# Nanobody variants against the serine-protein kinase RsbW

A helical methionine, covered by framework side chains of the starting nanobody, stood out in an otherwise largely acidic site on the serine-protein kinase RsbW from Pseudonocardiaceae. All structures and outcomes described here were predicted by computation, and none was tested experimentally.

Target sequence: MSEVGTSPVVRAHGVRAVEVKVFADAEQVPLLRSFAADIAMRLDFDLDAIEDLRMAVDEACSLLVRAAVPGSALACGFEPGEQVITVRVGVDATGPTPPSADAMGWQILTTLAQGVTERVEPAGGGHRVTIELTSGPAGIDSP

Starting nanobody (VHH, 121 residues): EVQLLESGGGLVQPGGSLRLSCAASGFTFSKSAMSWVRQAPGKGPEWVSGIGGSGSRTYYADSVKGRFTISRDNSKNTLYLQMNSLRAEDTAVYYCARLEEGSYGGKLEYRGQGTLVTVSS

Backbone model:
């Protein structure tokens, strides 16, 4: 016998993986922030979880824009899962410096999401830098 | 104009408690996420705690979890930090900060002079 409204569940049906690309500059980050909120609403995240994800995406994009090759793209992919959404953000970077080198920015990001990882890989004559976040539909809780 | 005015710091013994306050004006307080940031002598700033606009979402750095509690009173436009079980390593100037909505990179904005917390025997 199921209990109505006792447990938040991510419902993945009807929402597929989506990728958005914008120019990698700071003026474009608000667009990705708004898109993340819209995706979270479509996945029936509660209001707190929507806010957590929006802030996490904003912070992740901001860390990456600072490293991006001028004129290149900032890519943000959203992959719905059963209990979490996975968000992957990436840029082509001017050097191998990982996002975690900005200690305060990285600390904030790791607090806003359930999981955060980074990856720096050689790509062409430069580097591909990515951040992967995971978040659940009820947001993170912390007393 | 945004104003953030911190208070409640002081000299306290290890194991003691303090409650910091931050009076906010010049923006819609209830719609802004807020944080506490501290800066110890000779060190860079360190993020301590954050709270969402409604007050229902709270976040803590590992170094303060279980000892500090962030809260807000949106009817008084005031942010709080209850600090318990204080240690010498908590000695710092504490600033409240607003997450600038619409600014690039979601950067924290802090404009106050801060409030000094000294934990010493």
């Amino acid at each position: 016998m199921s209990e109505v409204g006792t447990s938040p569940v991510v419902r993945a049906h009807g929402v597929r993986a989506v990728e958005v690309k914008v120019f990698a500059d700071a003026e474009q980050v608000p667009l990705l922030r708004s898109f993340a909120a819209d995706i979270a609403m479509r996945l029936d995240f509660d209001l707190d979880a929507i806010e957590d994800l929006r802030m996490a995406v904003d912070e992740a994009c901001s860390l990456l824009v600072r490293a991006a090759v001028p004129g290149s793209a900032l890519a943000c992919g959203f992959e719905p899962g059963e209990q979490v959404i996975t968000v992957r953000v990436g840029v082509d970077a001017t050097g191998p410096t990982p996002p975690s080198a900005d200690a305060m920015g990285w600390q904030i990001l790791t607090t806003l999401a359930q999981g955060v990882t980074e990856r720096v890989e050689p790509a062409g004559g430069g580097h591909r830098v990515t951040i992967e976040l995971t978040s659940g539909p009820a947001g993170i809780d912390s007393p | 104009e945004v104003q953030l005015l911190e208070s409640g710091g002081g000299l306290v013994q290890p194991g003691g408690s303090l409650r910091l306050s931050c009076a906010a004006s010049g923006f819609t307080f209830s719609k802004s996420a807020m944080s506490w940031v501290r800066q110890a002598p000779g060190k860079g700033p360190e993020w301590v705690s954050g709270i969402g606009g409604s007050g229902s979402r709270t976040y803590y750095a590992d170094s303060v979890k279980g000892r500090f509690t962030i809260s807000r009173d949106n009817s008084k436009n005031t942010l709080y930090l209850q600090m318990n079980s204080l240690r010498a390593e908590d000695t710092a100037v504490y600033y409240c900060a607003r997450l600038e909505e619409g600014s690039y990179g979601g950067k924290l904005e802090y404009r106050g002079q801060g409030t000094l917390v000294t934990v010493s025997s």

Residues were numbered sequentially along each chain, without an antibody numbering scheme. Each variant was made from, and compared with, the best design so far, called the incumbent. Edited positions always belonged to the binder, and their contact partners to the target.

## R to Y at position 57

Binder R57, in CDR2, lay against target D48 and formed salt bridges with D52 and D141. For the tyrosine variant, predicted affinity declined sharply. No reliable binding pose emerged, probably because a neutral ring could not replace a positive charge among these carboxylates.

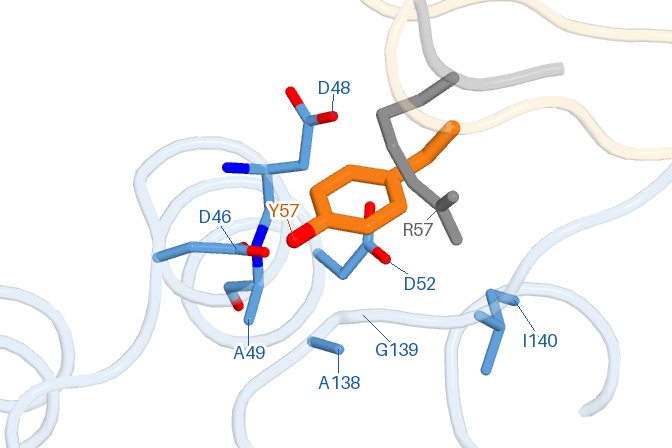
R to Y at position 57, laid onto the earlier pose, with the old side chain gray, the new one orange and target residues, including D48 and D52, blue. Throughout, dashed lines are the polar contacts of just the one model drawn; the discussion ignores those that don't recur across predictions.

## R to S at position 57 and Y to L at position 104

Serine replaced the salt-bridging R57, while leucine replaced Y104 of CDR3, which had rested on target A26 and E27. The pair left the nanobody an about equally good binder in the prediction, and the starting design remained the incumbent. S57 made no lasting contact, and L104 only grazed target S62. The tie could have reflected either harmless edits or opposing effects.

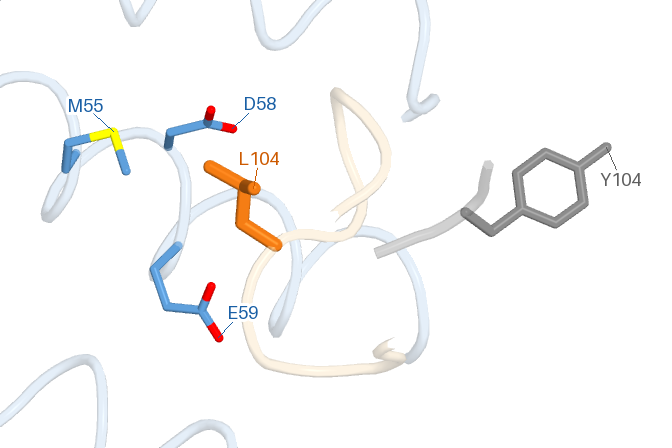
Y to L at position 104 near target M55, D58 and E59, with the old binder laid onto the new pose.

## Y to L at position 104

Here Y104, with its contacts to target A26 and E27, was the only residue replaced. Under this edit, predicted affinity went up, and the variant became the incumbent. L104 merely brushed A26, so its contacts did not explain the gain, although a smaller side chain may have let CDR3 settle more easily. The comparison implied that serine at position 57 had cancelled this benefit in the preceding variant.

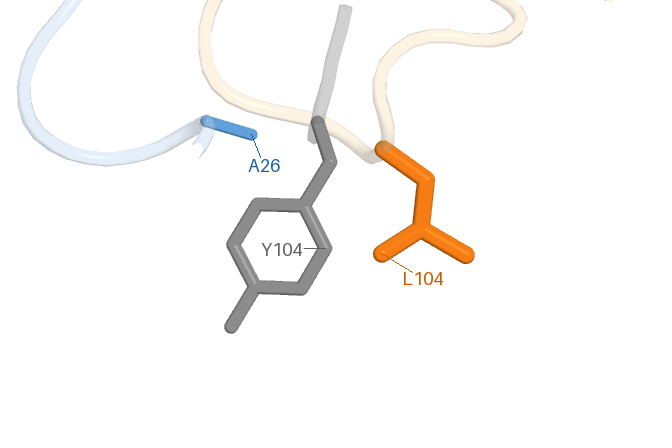
Y to L at position 104 near target A26, with the old binder laid onto the new pose.

## K to G at position 107

Binder K107, in CDR3, had no stable partner in the incumbent. Against that design, the glycine variant likely tied on predicted binding and was not kept. G107 made only glancing contact with target E59, suggesting that the lysine side chain had contributed little.

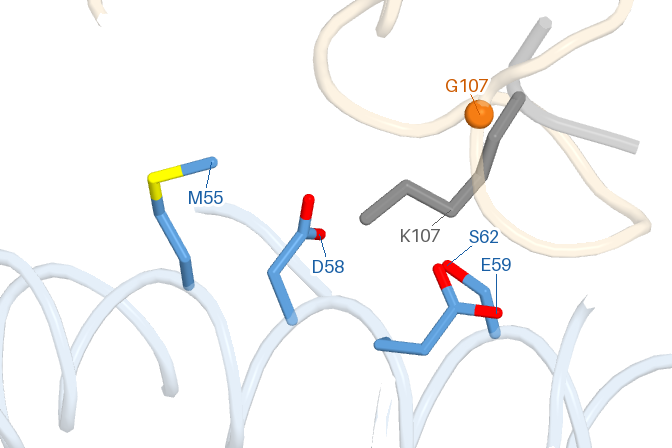
K to G at position 107, with target M55, D58, E59 and S62.

## G to I at position 52

Binder G52, in CDR2, scarcely reached target E51. The main point about isoleucine here was that it strengthened the modelled interaction, and it was carried forward alongside L104. I52 packed against E51, plausibly filling space beside the nonpolar stem of the glutamate that glycine had left empty.

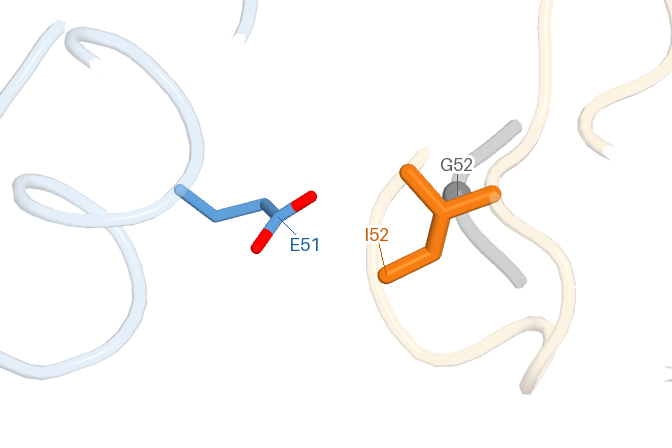
G to I at position 52, with target E51.

## R to Y at position 57, revisited

In the current incumbent, R57 lay against target D48 and paired its charge with D48, D52 and D141. The tyrosine variant behaved in the calculation as a severely compromised binder. Again it could not be placed with confidence, suggesting that I52 and L104 had not relieved the dependence on arginine.

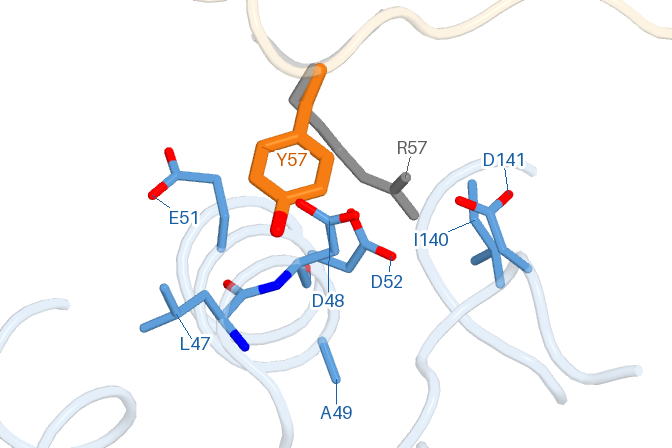
R to Y at position 57, laid onto the earlier pose near target D48, E51, D52 and D141.

## S to K at position 103

Binder S103, in CDR3, formed a hydrogen bond with target E59. For the lysine variant, computed affinity held about steady, and the incumbent stayed. K103 lightly touched target A26 and formed no salt bridge, so the added positive charge apparently went unused despite the acidic surface.

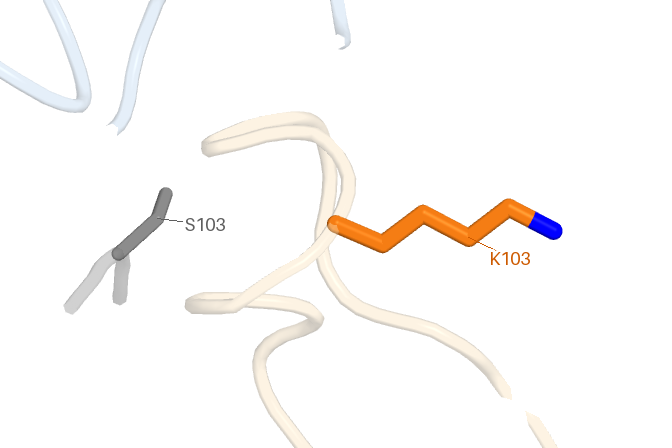
S to K at position 103, with the old binder laid onto the new pose and no target residue near enough to be drawn.

## S to V at position 103

Valine removed the hydroxyl of S103, the residue that had bonded to target E59. This edit left the nanobody a roughly equivalent binder by prediction and was not adopted. V103 skimmed target D58 and S62. Together with the lysine result, this suggested that the serine's hydrogen bond was dispensable in this background.

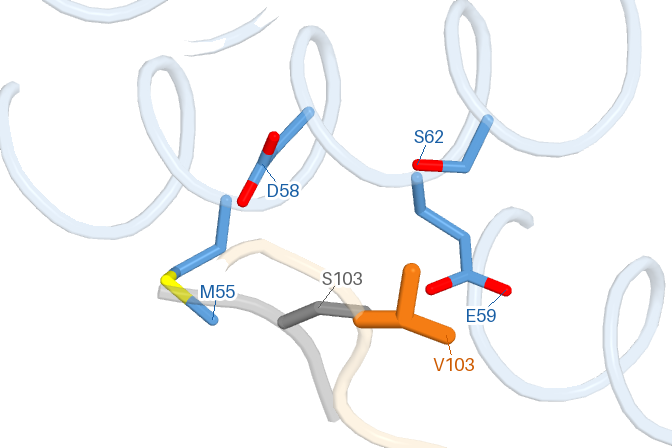
S to V at position 103, with target M55, D58, E59 and S62.

## I to N at position 52 and Y to K at position 59

Binder I52 rested on target E51, while Y59, also in CDR2, hydrogen-bonded to target D52 and packed against D52, L112 and I140. Under the paired edits, expected affinity went down.

The pose shifted, with binder N52 bonding to target D52 and K59 lying against T110 and T111. Binder S54 gained contact with D48, and E101 reached M55 and formed a salt bridge with R54. However, binder W47 lost its packing with I108 and T111, as did R57 with D48. The new contacts apparently did not repay these losses, and neither edit could be blamed alone.

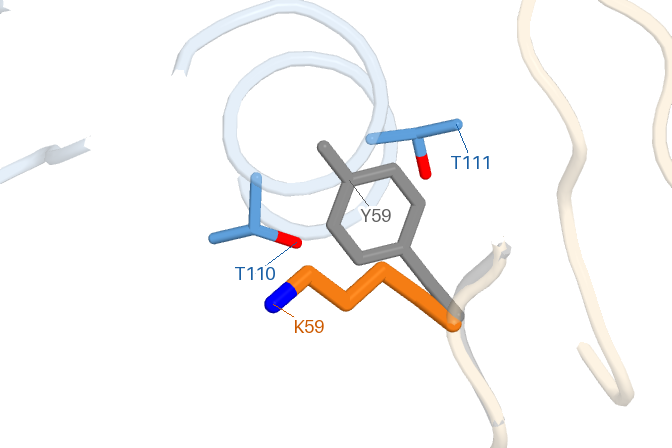
Y to K at position 59 near target T110 and T111, with the old binder laid onto the new pose.

## R to A at position 57

Alanine cut back the arginine that bridged to target D48, D52 and D141. Against the incumbent, this variant likely lost on predicted binding by a wide margin. It had no dependable pose. Since a small side chain fared badly too, bulk alone was unlikely to explain the tyrosine results, and the missing interactions with the aspartates offered a common cause.

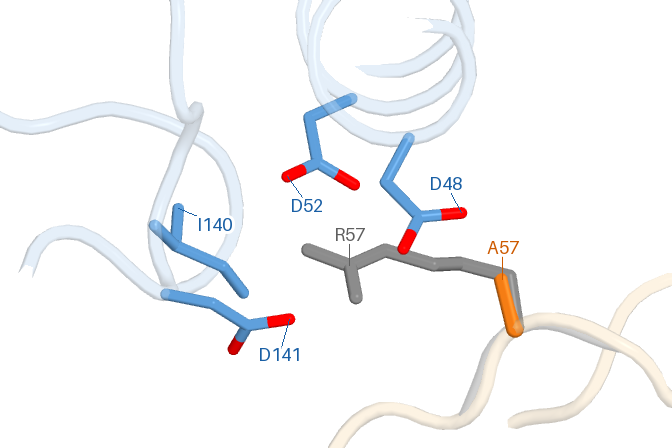
R to A at position 57, laid onto the earlier pose near target D48, D52, I140 and D141.

## G to L at position 102

Binder G102, in CDR3, sat at the edge of contact with target R33 and D58. The essential result for leucine was that it weakened the predicted interaction. L102 lay against target I108, and binder Y59 gained packing with M55. These added contacts did not account for the loss, but the loop may have needed glycine's small size or backbone freedom.

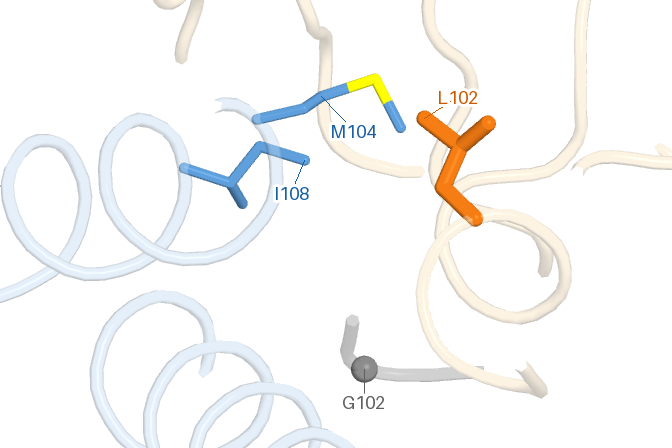
G to L at position 102 near target M104 and I108, with the old binder laid onto the new pose.

## Y to K at position 59 and G to V at position 105

Binder Y59 engaged target D52, L112 and I140, while the backbone of G105, in CDR3, hydrogen-bonded to target E59. The double variant behaved as a much poorer binder in the model.

In a shifted pose, K59 met target T110 and T111, and V105 met R66. Binder I52 moved from E51 to T111 and L112, S54 reached D48, and W47 came away from I108 and T111. Both variants containing K59 thus rearranged similarly, which implicated the loss of tyrosine without isolating it.

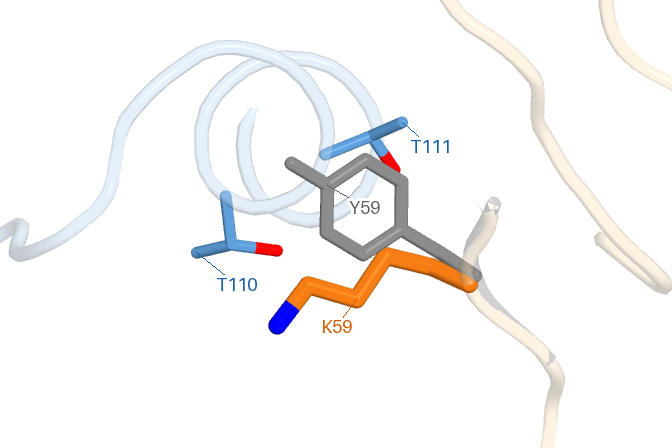
Y to K at position 59 beside target T110 and T111, with the old binder laid onto the new pose.

## Y to Q at position 59

This edit replaced only Y59, the binder's partner for target D52, L112 and I140. For the glutamine variant, modelled affinity declined steeply. No trustworthy pose was found. Glutamine could still offer hydrogen bonds, but presumably lacked the reach and broad ring needed to serve the aspartate and its hydrophobic neighbours at once.

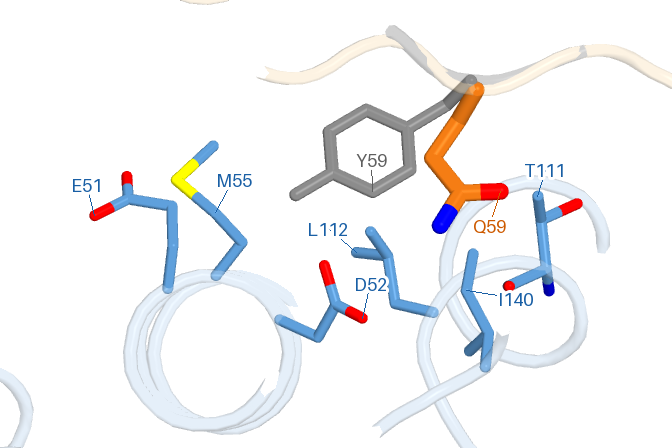
Y to Q at position 59, laid onto the earlier pose near target D52, M55, L112 and I140.

## Y to F at position 59 and L to A at position 104

Phenylalanine removed the hydroxyl through which Y59 bonded to target D52, and alanine shortened binder L104, which by now rested on target M55. The edits left the nanobody a weaker predicted binder.

The pose moved, placing F59 against target I108, T111 and L112 and giving A104 a backbone hydrogen bond to S62. Binder R57 gained contact with L112 and binder D62 bonded to Q107, but framework V37 lost target M104, and W47 lost I108 and T111. The hydroxyl may have helped to hold the binder in register, although its effect could not be separated from that of the leucine.

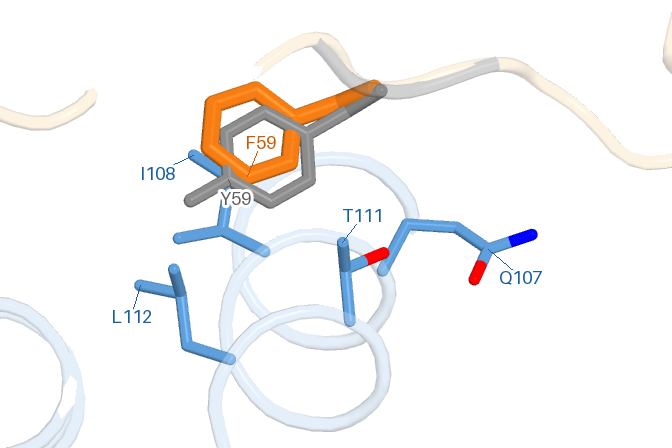
Y to F at position 59 near target Q107, I108, T111 and L112, with the old binder laid onto the new pose.

## R to N at position 57

Asparagine put a neutral amide in place of the charge facing target D48, D52 and D141. Under this edit, computed affinity went down. N57 still packed against D48 and hydrogen-bonded to its backbone and to D52, while binder Y59 lost contact with I140. Asparagine, like serine earlier, appeared to be only a partial substitute for arginine in these polar surroundings.

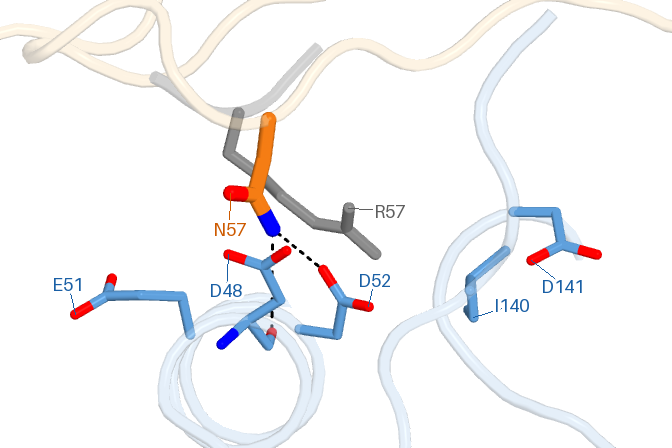
R to N at position 57, with target D48, E51, D52, I140 and D141.

## A to T at position 33 and L to S at position 99

Neither binder A33, in CDR1, nor L99, in CDR3, touched the target consistently. Against the incumbent, the double variant likely won on predicted binding by a wide margin, and it became the new incumbent.

T33 only brushed target M55, and S99 had no steady partner. Elsewhere in CDR3, however, E100 gained a salt bridge with target R33, S103 a hydrogen bond to D58, and G106 a backbone hydrogen bond to E59. The edits probably acted indirectly, by changing how the loop sat, and neither could be credited separately.

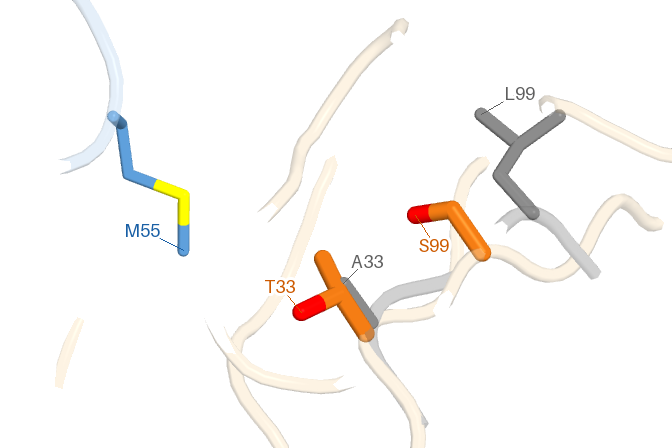
A to T at position 33 and L to S at position 99, with target M55.

## T to I at position 58 and G to A at position 102

Binder T58, in CDR2, grazed target D141, and G102 lay lightly against R33, R54, M55 and D58. What mattered about this pair was that it weakened the modelled interaction, so it was not retained.

I58 had no persistent contact, A102 pressed against target R33, and binder R57 gained packing with E51. The salt bridge from binder E100 to R33 and the bond from G106 to E59 disappeared. Crowding at position 102 would fit the earlier leucine result, although I58 may also have contributed.

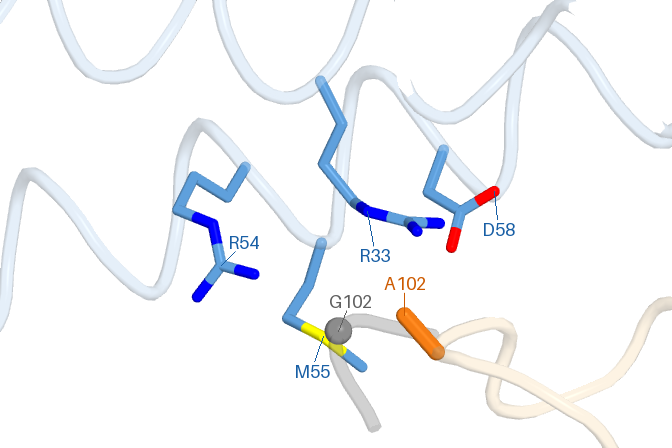
G to A at position 102, with target R33, R54, M55 and D58.

## The resulting design and the target's preferences

The best design overall carried A to T at position 33, G to I at position 52, L to S at position 99 and Y to L at position 104. It was predicted to bind far better than the start, with a confidently modelled interface.

Final sequence: EVQLLESGGGLVQPGGSLRLSCAASGFTFSKSTMSWVRQAPGKGPEWVSGIIGSGSRTYYADSVKGRFTISRDNSKNTLYLQMNSLRAEDTAVYYCARSEEGSLGGKLEYRGQGTLVTVSS

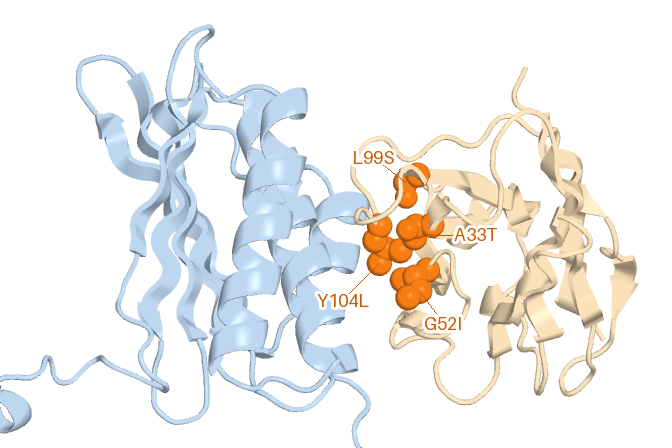
The whole final complex, with the target pale blue, the binder pale orange and side chains differing from the start as orange spheres.

The predictions favored a binder that served both the hydrophobic and the charged parts of the site. Nonpolar framework residues V37, P45 and W47 covered target M104, with W47 extending over Q107, I108 and T111, while framework K65 paired with D141. In CDR2, the preferences were a hydrophobic side chain at position 52 against target E51, arginine at 57 for D48 and D52, and tyrosine at 59 to bond with D52 while covering L112 and I140.

In CDR3, the favored arrangement, reached with T33 and S99 together, set acidic E100 against target R33, L104 against I108 and L112, and the backbones of G105 and G106 against E59. Binder positions 103 and 107 tolerated the edits tried. The predictions argued against replacing R57 or Y59, adding a side chain at G102, or accepting new contacts that pulled W47 away from target I108 and T111.